Predicted effects of nanobody substitutions on binding to EspC

The target was the excreted virulence factor EspC (type VII ESX diderm) from Micromonosporaceae, possibly a single domain: MTYISTMPFGPFVAEPPVEAMRQPAAASIQRCYRWLEAASPVLPQVAALAPGLVTAVQQYAAQQYAASLHQSVAVLQTVQHLRATVPGLPAL

The starting binder was a 120-residue nanobody: QLQLVESGGGLVQPGGSLRLSCEASGFIGSISITGWYRQAPGKQRELVAYILTESIIRYADSVKGRFTISRDNAKNTVYLQMNSLRPEDTAIYYCAKWQFDDSGDLHLYWGKGTPVTVSS

In silico complex, binder last:
Amino acid sequence: MTYISTMPFGPFVAEPPVEAMRQPAAASIQRCYRWLEAASPVLPQVAALAPGLVTAVQQYAAQQYAASLHQSVAVLQTVQHLRATVPGLPAL
Amino acid sequence: QLQLVESGGGLVQPGGSLRLSCEASGFIGSISITGWYRQAPGKQRELVAYILTESIIRYADSVKGRFTISRDNAKNTVYLQMNSLRPEDTAIYYCAKWQFDDSGDLHLYWGKGTPVTVSS
Repeated sequence: MTYISTMPFGPFVAEPPVEAMRQPAAASIQRCYRWLEAASPVLPQVAALAPGLVTAVQQYAAQQYAASLHQSVAVLQTVQHLRATVPGLPAL
Repeated sequence: QLQLVESGGGLVQPGGSLRLSCEASGFIGSISITGWYRQAPGKQRELVAYILTESIIRYADSVKGRFTISRDNAKNTVYLQMNSLRPEDTAIYYCAKWQFDDSGDLHLYWGKGTPVTVSS
């Protein structure tokens, strides 16, 4: 995704970084949620990832969409590490 | 549209118990996170407890061992059982629900709140 910030003389491309991140942040949160939902009956210890997901949701509620995306992606990166070391966990 | 209605608040003595209910009506999404928040006078709203799945439930440190969140999906209701109440638990308690719509957007819904006062 490319953010274009224009000076007064440039084209009026209104693509604020906050709003551009809204849909990616929501999608990332959804992936985290669905994975945790599928994984928790198999490995209950994955509940330790829930605080990170809730933080991303709280950031989303505060319209901090870039922070929310970074947080939920960090959760997904932890999921990838777990999947590499623990057999039987669901796919992303 | 989703509506959330809290009930069960009131005045109670220290050491007492209350059970809060959060009933959801309207469009109910298949993916949701439901939580209880509270706001004491002059304080920021804080997360008390949340439920993602039957296997994933978390509590704020200040309420662990005293509060229990639970869910009855048949009634679209989430509960907060509050035991061993202390004066510092005095607040307006809000139910909040995150759910995804058909397009994959995430929406936050709040109830109007139910007041809880713990006082001698």

The site was helical and largely nonpolar. The binder's CDR1 loop gathered around target Tyr33, CDR2 reached from there to Leu36, Ala47 and Val54, and CDR3 covered Ile29, Val57 and Tyr60. Numbering is sequential along each chain and follows no antibody scheme. All structures and outcomes were computed, with nothing measured in the laboratory.

(1) In terms of predicted binding, I56D with W98I and L108Y was a large step backward from the starting design. Binder Ile56 had rested against target Leu36, Ser40 and Ala47, and binder Trp98 against Val57 and Ala61, while binder Leu108 grazed Ala61. The candidate could not be placed reliably. A charge in a mostly nonpolar patch and the loss of a broad ring were both plausible causes.

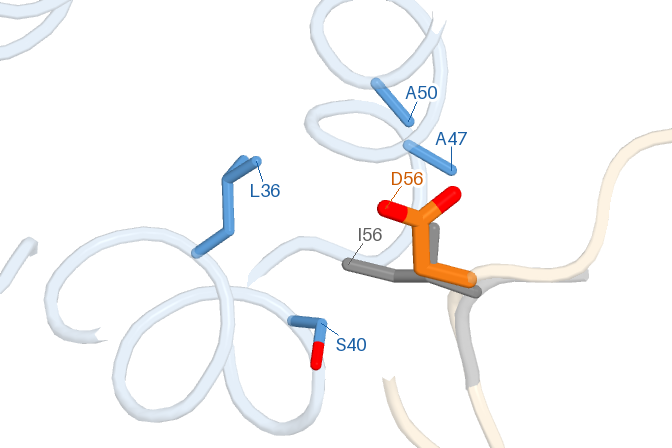
I56D overlaid on the earlier pose, with the old side chain gray, the new one orange, and target Leu36, Ser40 and Ala47 blue. Throughout, dashed lines are the polar contacts of just the one model drawn; the text follows the consensus of the predictions, so the two can differ.

(2) Much weaker binding was computed for I33Y with L52Y and F100I. Binder Ile33 and Leu52 had both met target Tyr33, and binder Phe100 had covered target Ile29 and Gln30. No dependable complex emerged; two added rings may have crowded target Tyr33.

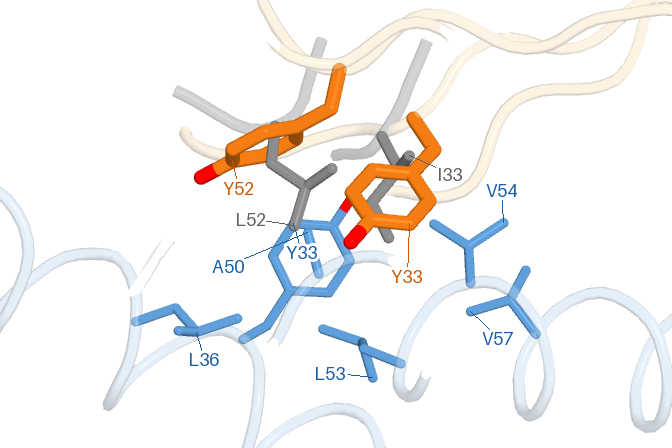
L52Y and I33Y near target Tyr33, Leu53 and Val57.

(3) T53N with G104L could be regarded as neutral for modelled binding and was not kept. Binder residue 53 traded packing against target Glu37 for a hydrogen bond to Ser40, while binder Leu52 lost its backbone hydrogen bond to target Tyr33, perhaps offsetting any gain. Binder Gly104 had skimmed target Ala26, but leucine found no stable partner.

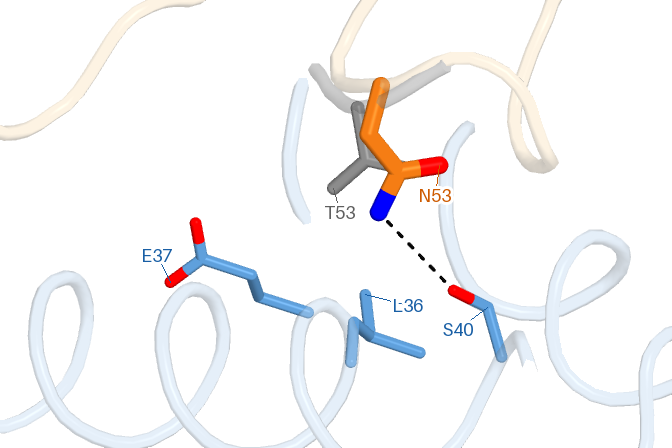
T53N beside target Leu36, Glu37 and Ser40.

(4) For I33L with I56M and R58M, the predicted verdict was destabilizing for binding. Binder residue 33 shifted from target Tyr33 to Val57. Both methionines retained the earlier contacts, and binder Met56 added target Val46. Leaving the tyrosine ring may have cost more than this addition supplied.

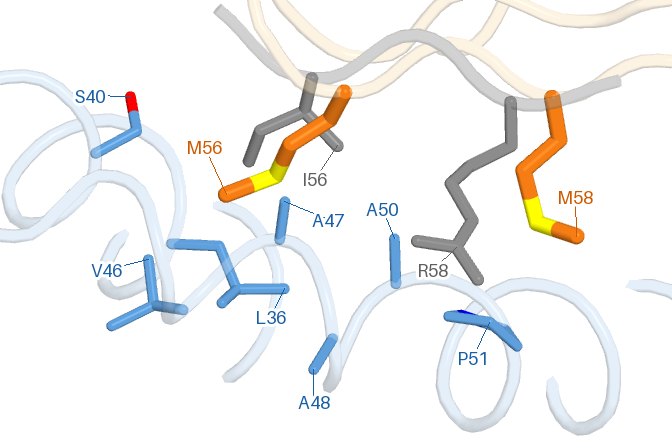
I56M and R58M near target Leu36, Val46 and Pro51.

(5) The candidate with L52F and D102S behaved in the prediction as a compromised binder. Binder Phe52 stayed against target Tyr33 and reached Ala50, Leu53 and Val54, but lost the backbone hydrogen bond to Tyr33. Binder residue 102 made no lasting contact in either form. The broader packing possibly failed to repay the missing bond.

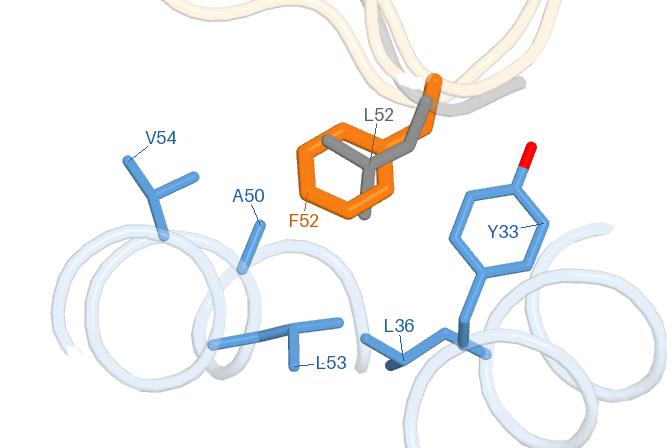
L52F among target Tyr33, Ala50, Leu53 and Val54.

(6) With Y50M, F100Y and L106E, the binder was expected to bind far less avidly. Binder Tyr50 had covered target Ala50 and Val54, while binder Phe100 and Leu106 shared target Ile29. The new arrangement was uncertain, but a hydroxyl and a carboxylate probably suited that nonpolar neighbor poorly.

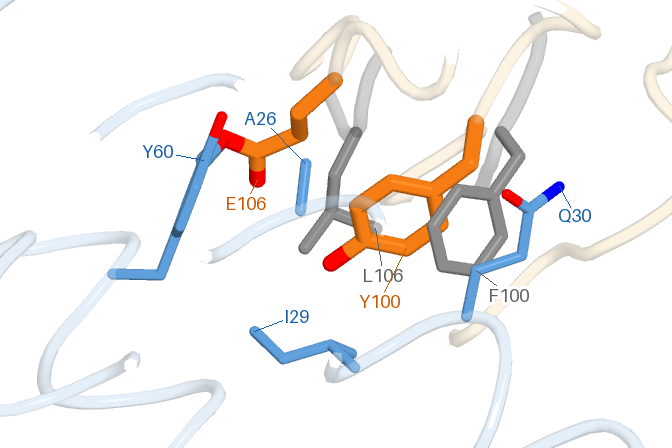
L106E and F100Y near target Ile29, Gln30 and Tyr60.

(7) I56N with F100W and D105E was a large step backward in computed binding. No trustworthy placement was found. Binder Asp105 had only brushed target Gln23, so likelier causes were a polar amide facing target Leu36 and Ala47 or a larger ring against Ile29.

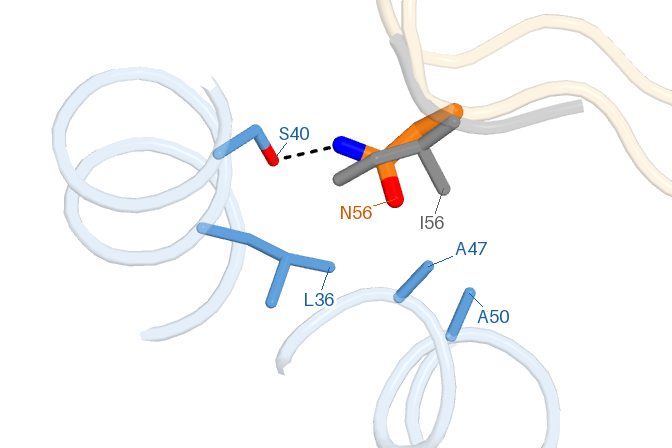
I56N beside target Leu36, Ser40 and Ala47.

(8) For Y50M with L52M and L106F, much weaker binding was computed. The original side chains had met target Ala50 and Val54, Tyr33, and Ile29 and Tyr60, respectively; the new contacts could not be resolved. All three replacements were hydrophobic, suggesting that shape mattered too. The starting design remained the running best.

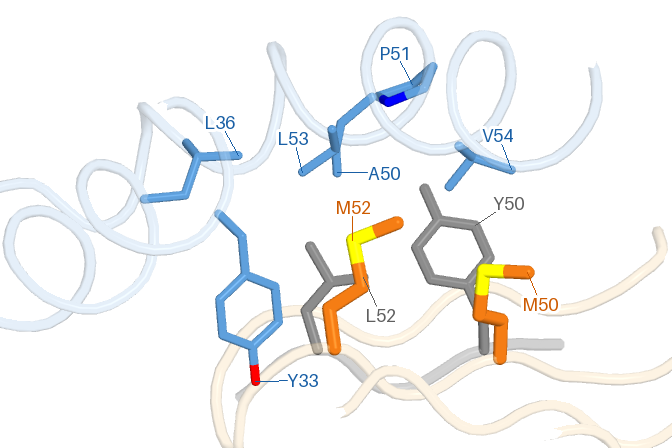
L52M and Y50M near target Tyr33, Ala50 and Val54.

(9) T53V with E54K amounted to a predicted upgrade to binding and became the running best. Binder Thr53 had packed only against target Glu37. Valine also reached Tyr33 and Leu36, and took over the backbone hydrogen bond to Tyr33 from binder Leu52. Exchanging a hydroxyl for a methyl group plausibly suited these neighbors. Binder residue 54 held no contact before or after, although its charge reversal might have helped near acidic target Glu37.

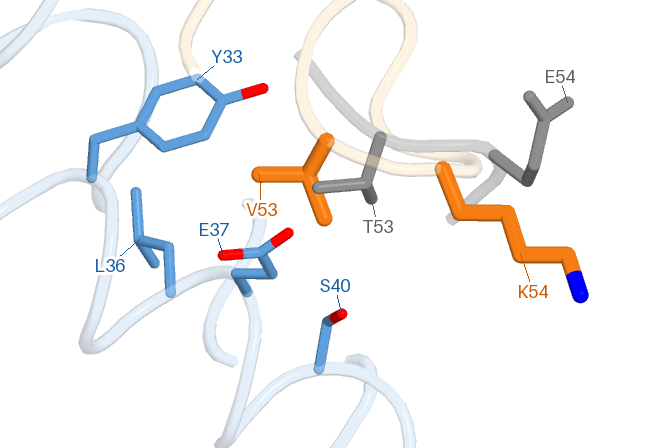
T53V and E54K near target Tyr33, Leu36 and Glu37.

(10) For D105E with H107L, the computed verdict was neutral for binding, and neither was retained. Binder Asp105 had lightly touched target Arg22, Gln23 and Tyr60, whereas the longer glutamate formed a salt bridge with Arg22. Binder Leu106 lost its packing against target Val57, possibly cancelling the benefit. Binder residue 107 stayed unengaged.

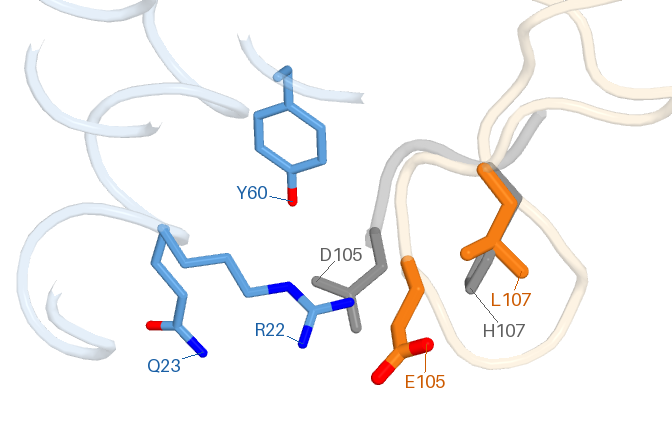
D105E and H107L with target Arg22, Gln23 and Tyr60.

(11) The candidate with V53W, W98D and F100V was modelled as a severely compromised binder. Its position on the target was uncertain. Tryptophan may have been too large for valine's place beside target Tyr33, and the other substitutions removed the rings covering target Val57, Gln58 and Ala61, and Ala26, Ile29 and Gln30.

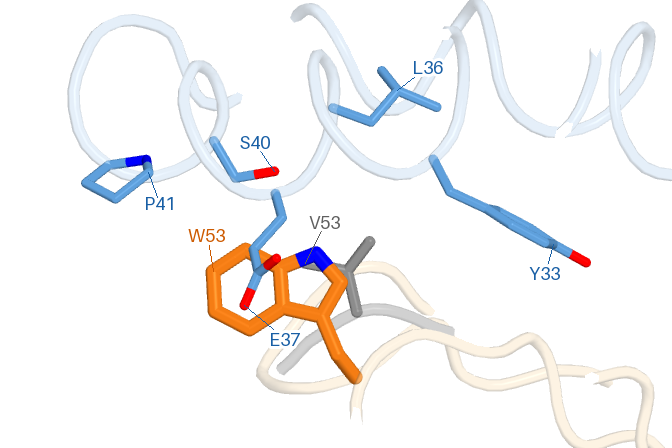
V53W beside target Tyr33, Leu36 and Glu37.

(12) With S30R, R58N and L108Q, the binder was expected to bind more avidly, and all three were carried forward. Binder Gln108 settled against target Ala61, which leucine had only grazed. However, binder residues 30 and 58 lost hydrogen bonds to target Arg34 and the Ala47 backbone, respectively, and binder Trp98 lost packing against target Gln58 and Ala61. The contacts did not explain the gain.

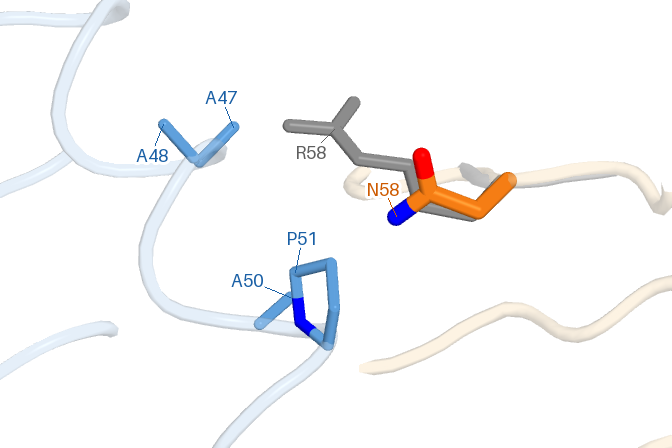
R58N near target Ala47 and Pro51.

(13) In terms of predicted binding, the reversions R30S, V53T and Q108L were a large step backward from the running best. Binder Thr53 kept target Glu37 but lost the hydrogen bond to Tyr33 and the packing against Tyr33 and Leu36. Binder residue 108 left target Ala61, and binder Phe100 left Ile29, although binder Ile56 gained Ser40. Binder residue 30 remained marginal. The result was consistent with a preference for valine at 53, without isolating it.

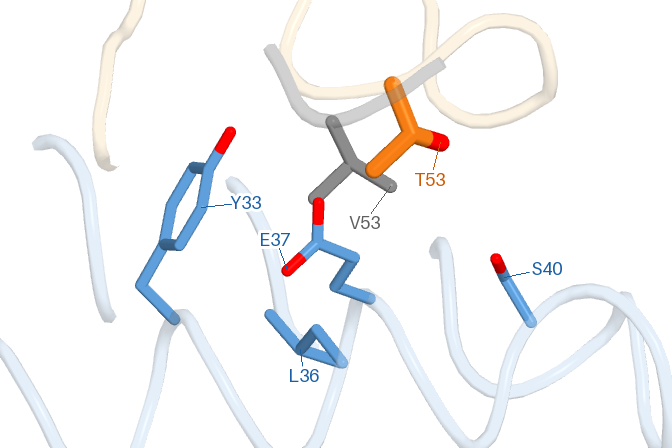
V53T beside target Tyr33, Leu36 and Glu37.

(14) For S32T with Y50S and V53L, weaker binding was computed. Binder residue 32 preserved its backbone hydrogen bond to target Tyr33, whereas binder Leu53 lost its own despite keeping valine's packing partners. The small binder Ser50 scarcely reached target Val54, which tyrosine had covered. Either loss could have outweighed the new contact between binder Asn58 and target Pro51.

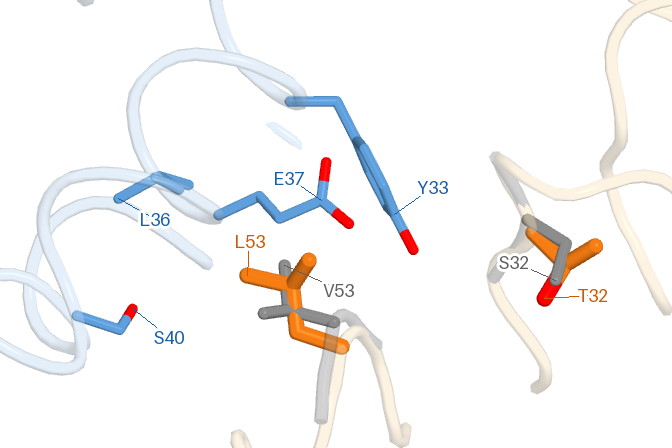
V53L and S32T near target Tyr33, Leu36 and Glu37.

(15) L52F with S55G and D105E represented an upgrade to modelled binding and became the running best. Binder Leu52 had packed against target Tyr33 alone; phenylalanine added Leu36, Glu37, Ala50 and Leu53. Binder Val53 gave up its packing but kept its hydrogen bond to target Tyr33, and both it and binder Lys54 gained backbone hydrogen bonds to target Glu37. Binder Glu105 maintained a salt bridge to target Arg22 that aspartate had by then formed. Unlike in candidate 5, binder residue 52 had no hydrogen bond to lose, and flexible binder Gly55, now grazing target Glu37, may have helped the loop accommodate the ring.

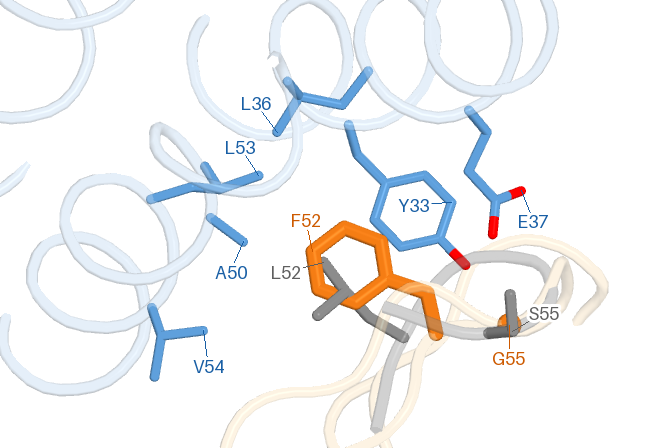
L52F and S55G with target Tyr33, Leu36, Glu37 and Leu53.

(16) For I31F with I56R, the predicted verdict was strongly destabilizing for binding. Binder Ile31 had lain against target Gln30, Tyr33 and Arg34, and binder Ile56 against Leu36, Ser40 and Ala47. No reliable complex was obtained, perhaps because of added bulk at either position or the charge at 56.

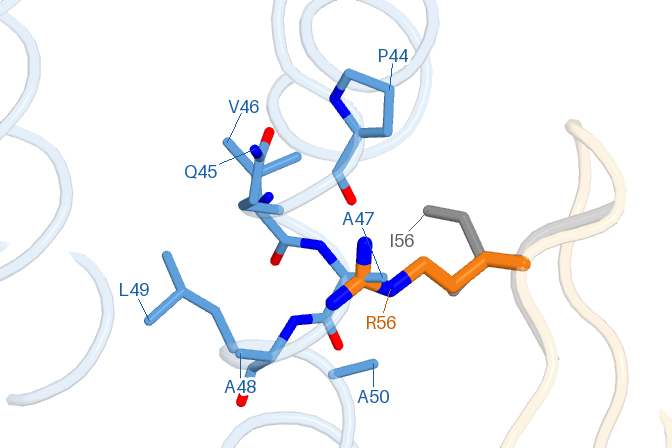
I56R overlaid on the earlier pose, near target Val46, Ala47 and Ala50.

The best design overall was candidate 15, which carried S30R, L52F, T53V, E54K, S55G, R58N, D105E and L108Q. It had a confidently modelled interface and was predicted to bind far better than the start: QLQLVESGGGLVQPGGSLRLSCEASGFIGRISITGWYRQAPGKQRELVAYIFVKGIINYADSVKGRFTISRDNAKNTVYLQMNSLRPEDTAIYYCAKWQFDDSGELHQYWGKGTPVTVSS

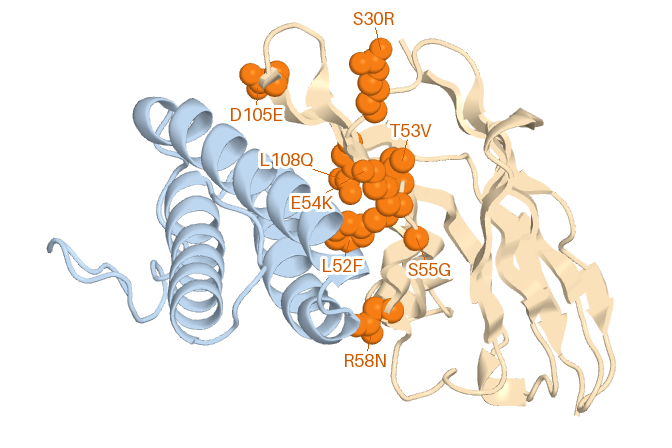
The final complex, with the target pale blue, the binder pale orange, and side chains differing from the start as orange spheres.

The predictions favored a binder that enclosed target Tyr33 with nonpolar side chains (Ile31, Ile33 and Phe52) and backbone hydrogen bonds (Ser32 and Val53). Phenylalanine at 52 was favored only in a loop that also carried Val53, Lys54 and Gly55 and engaged target Glu37. Around this center, the preferred binder kept aliphatic Ile56 against target Leu36 and Ala47, aromatic Tyr50, Trp98 and Phe100 against target Val54, Val57 and Ile29, respectively, and Leu106 against target Ile29 and Tyr60. Either acidic side chain at binder position 105 could pair with target Arg22. The predictions disfavored candidates with polar or charged residues at binder position 56, acids at 98 or 106, larger residues such as leucine or tryptophan at 53, or any tested replacement of Tyr50 or Phe100. Because substitutions always came in groups, these preferences remained inferences.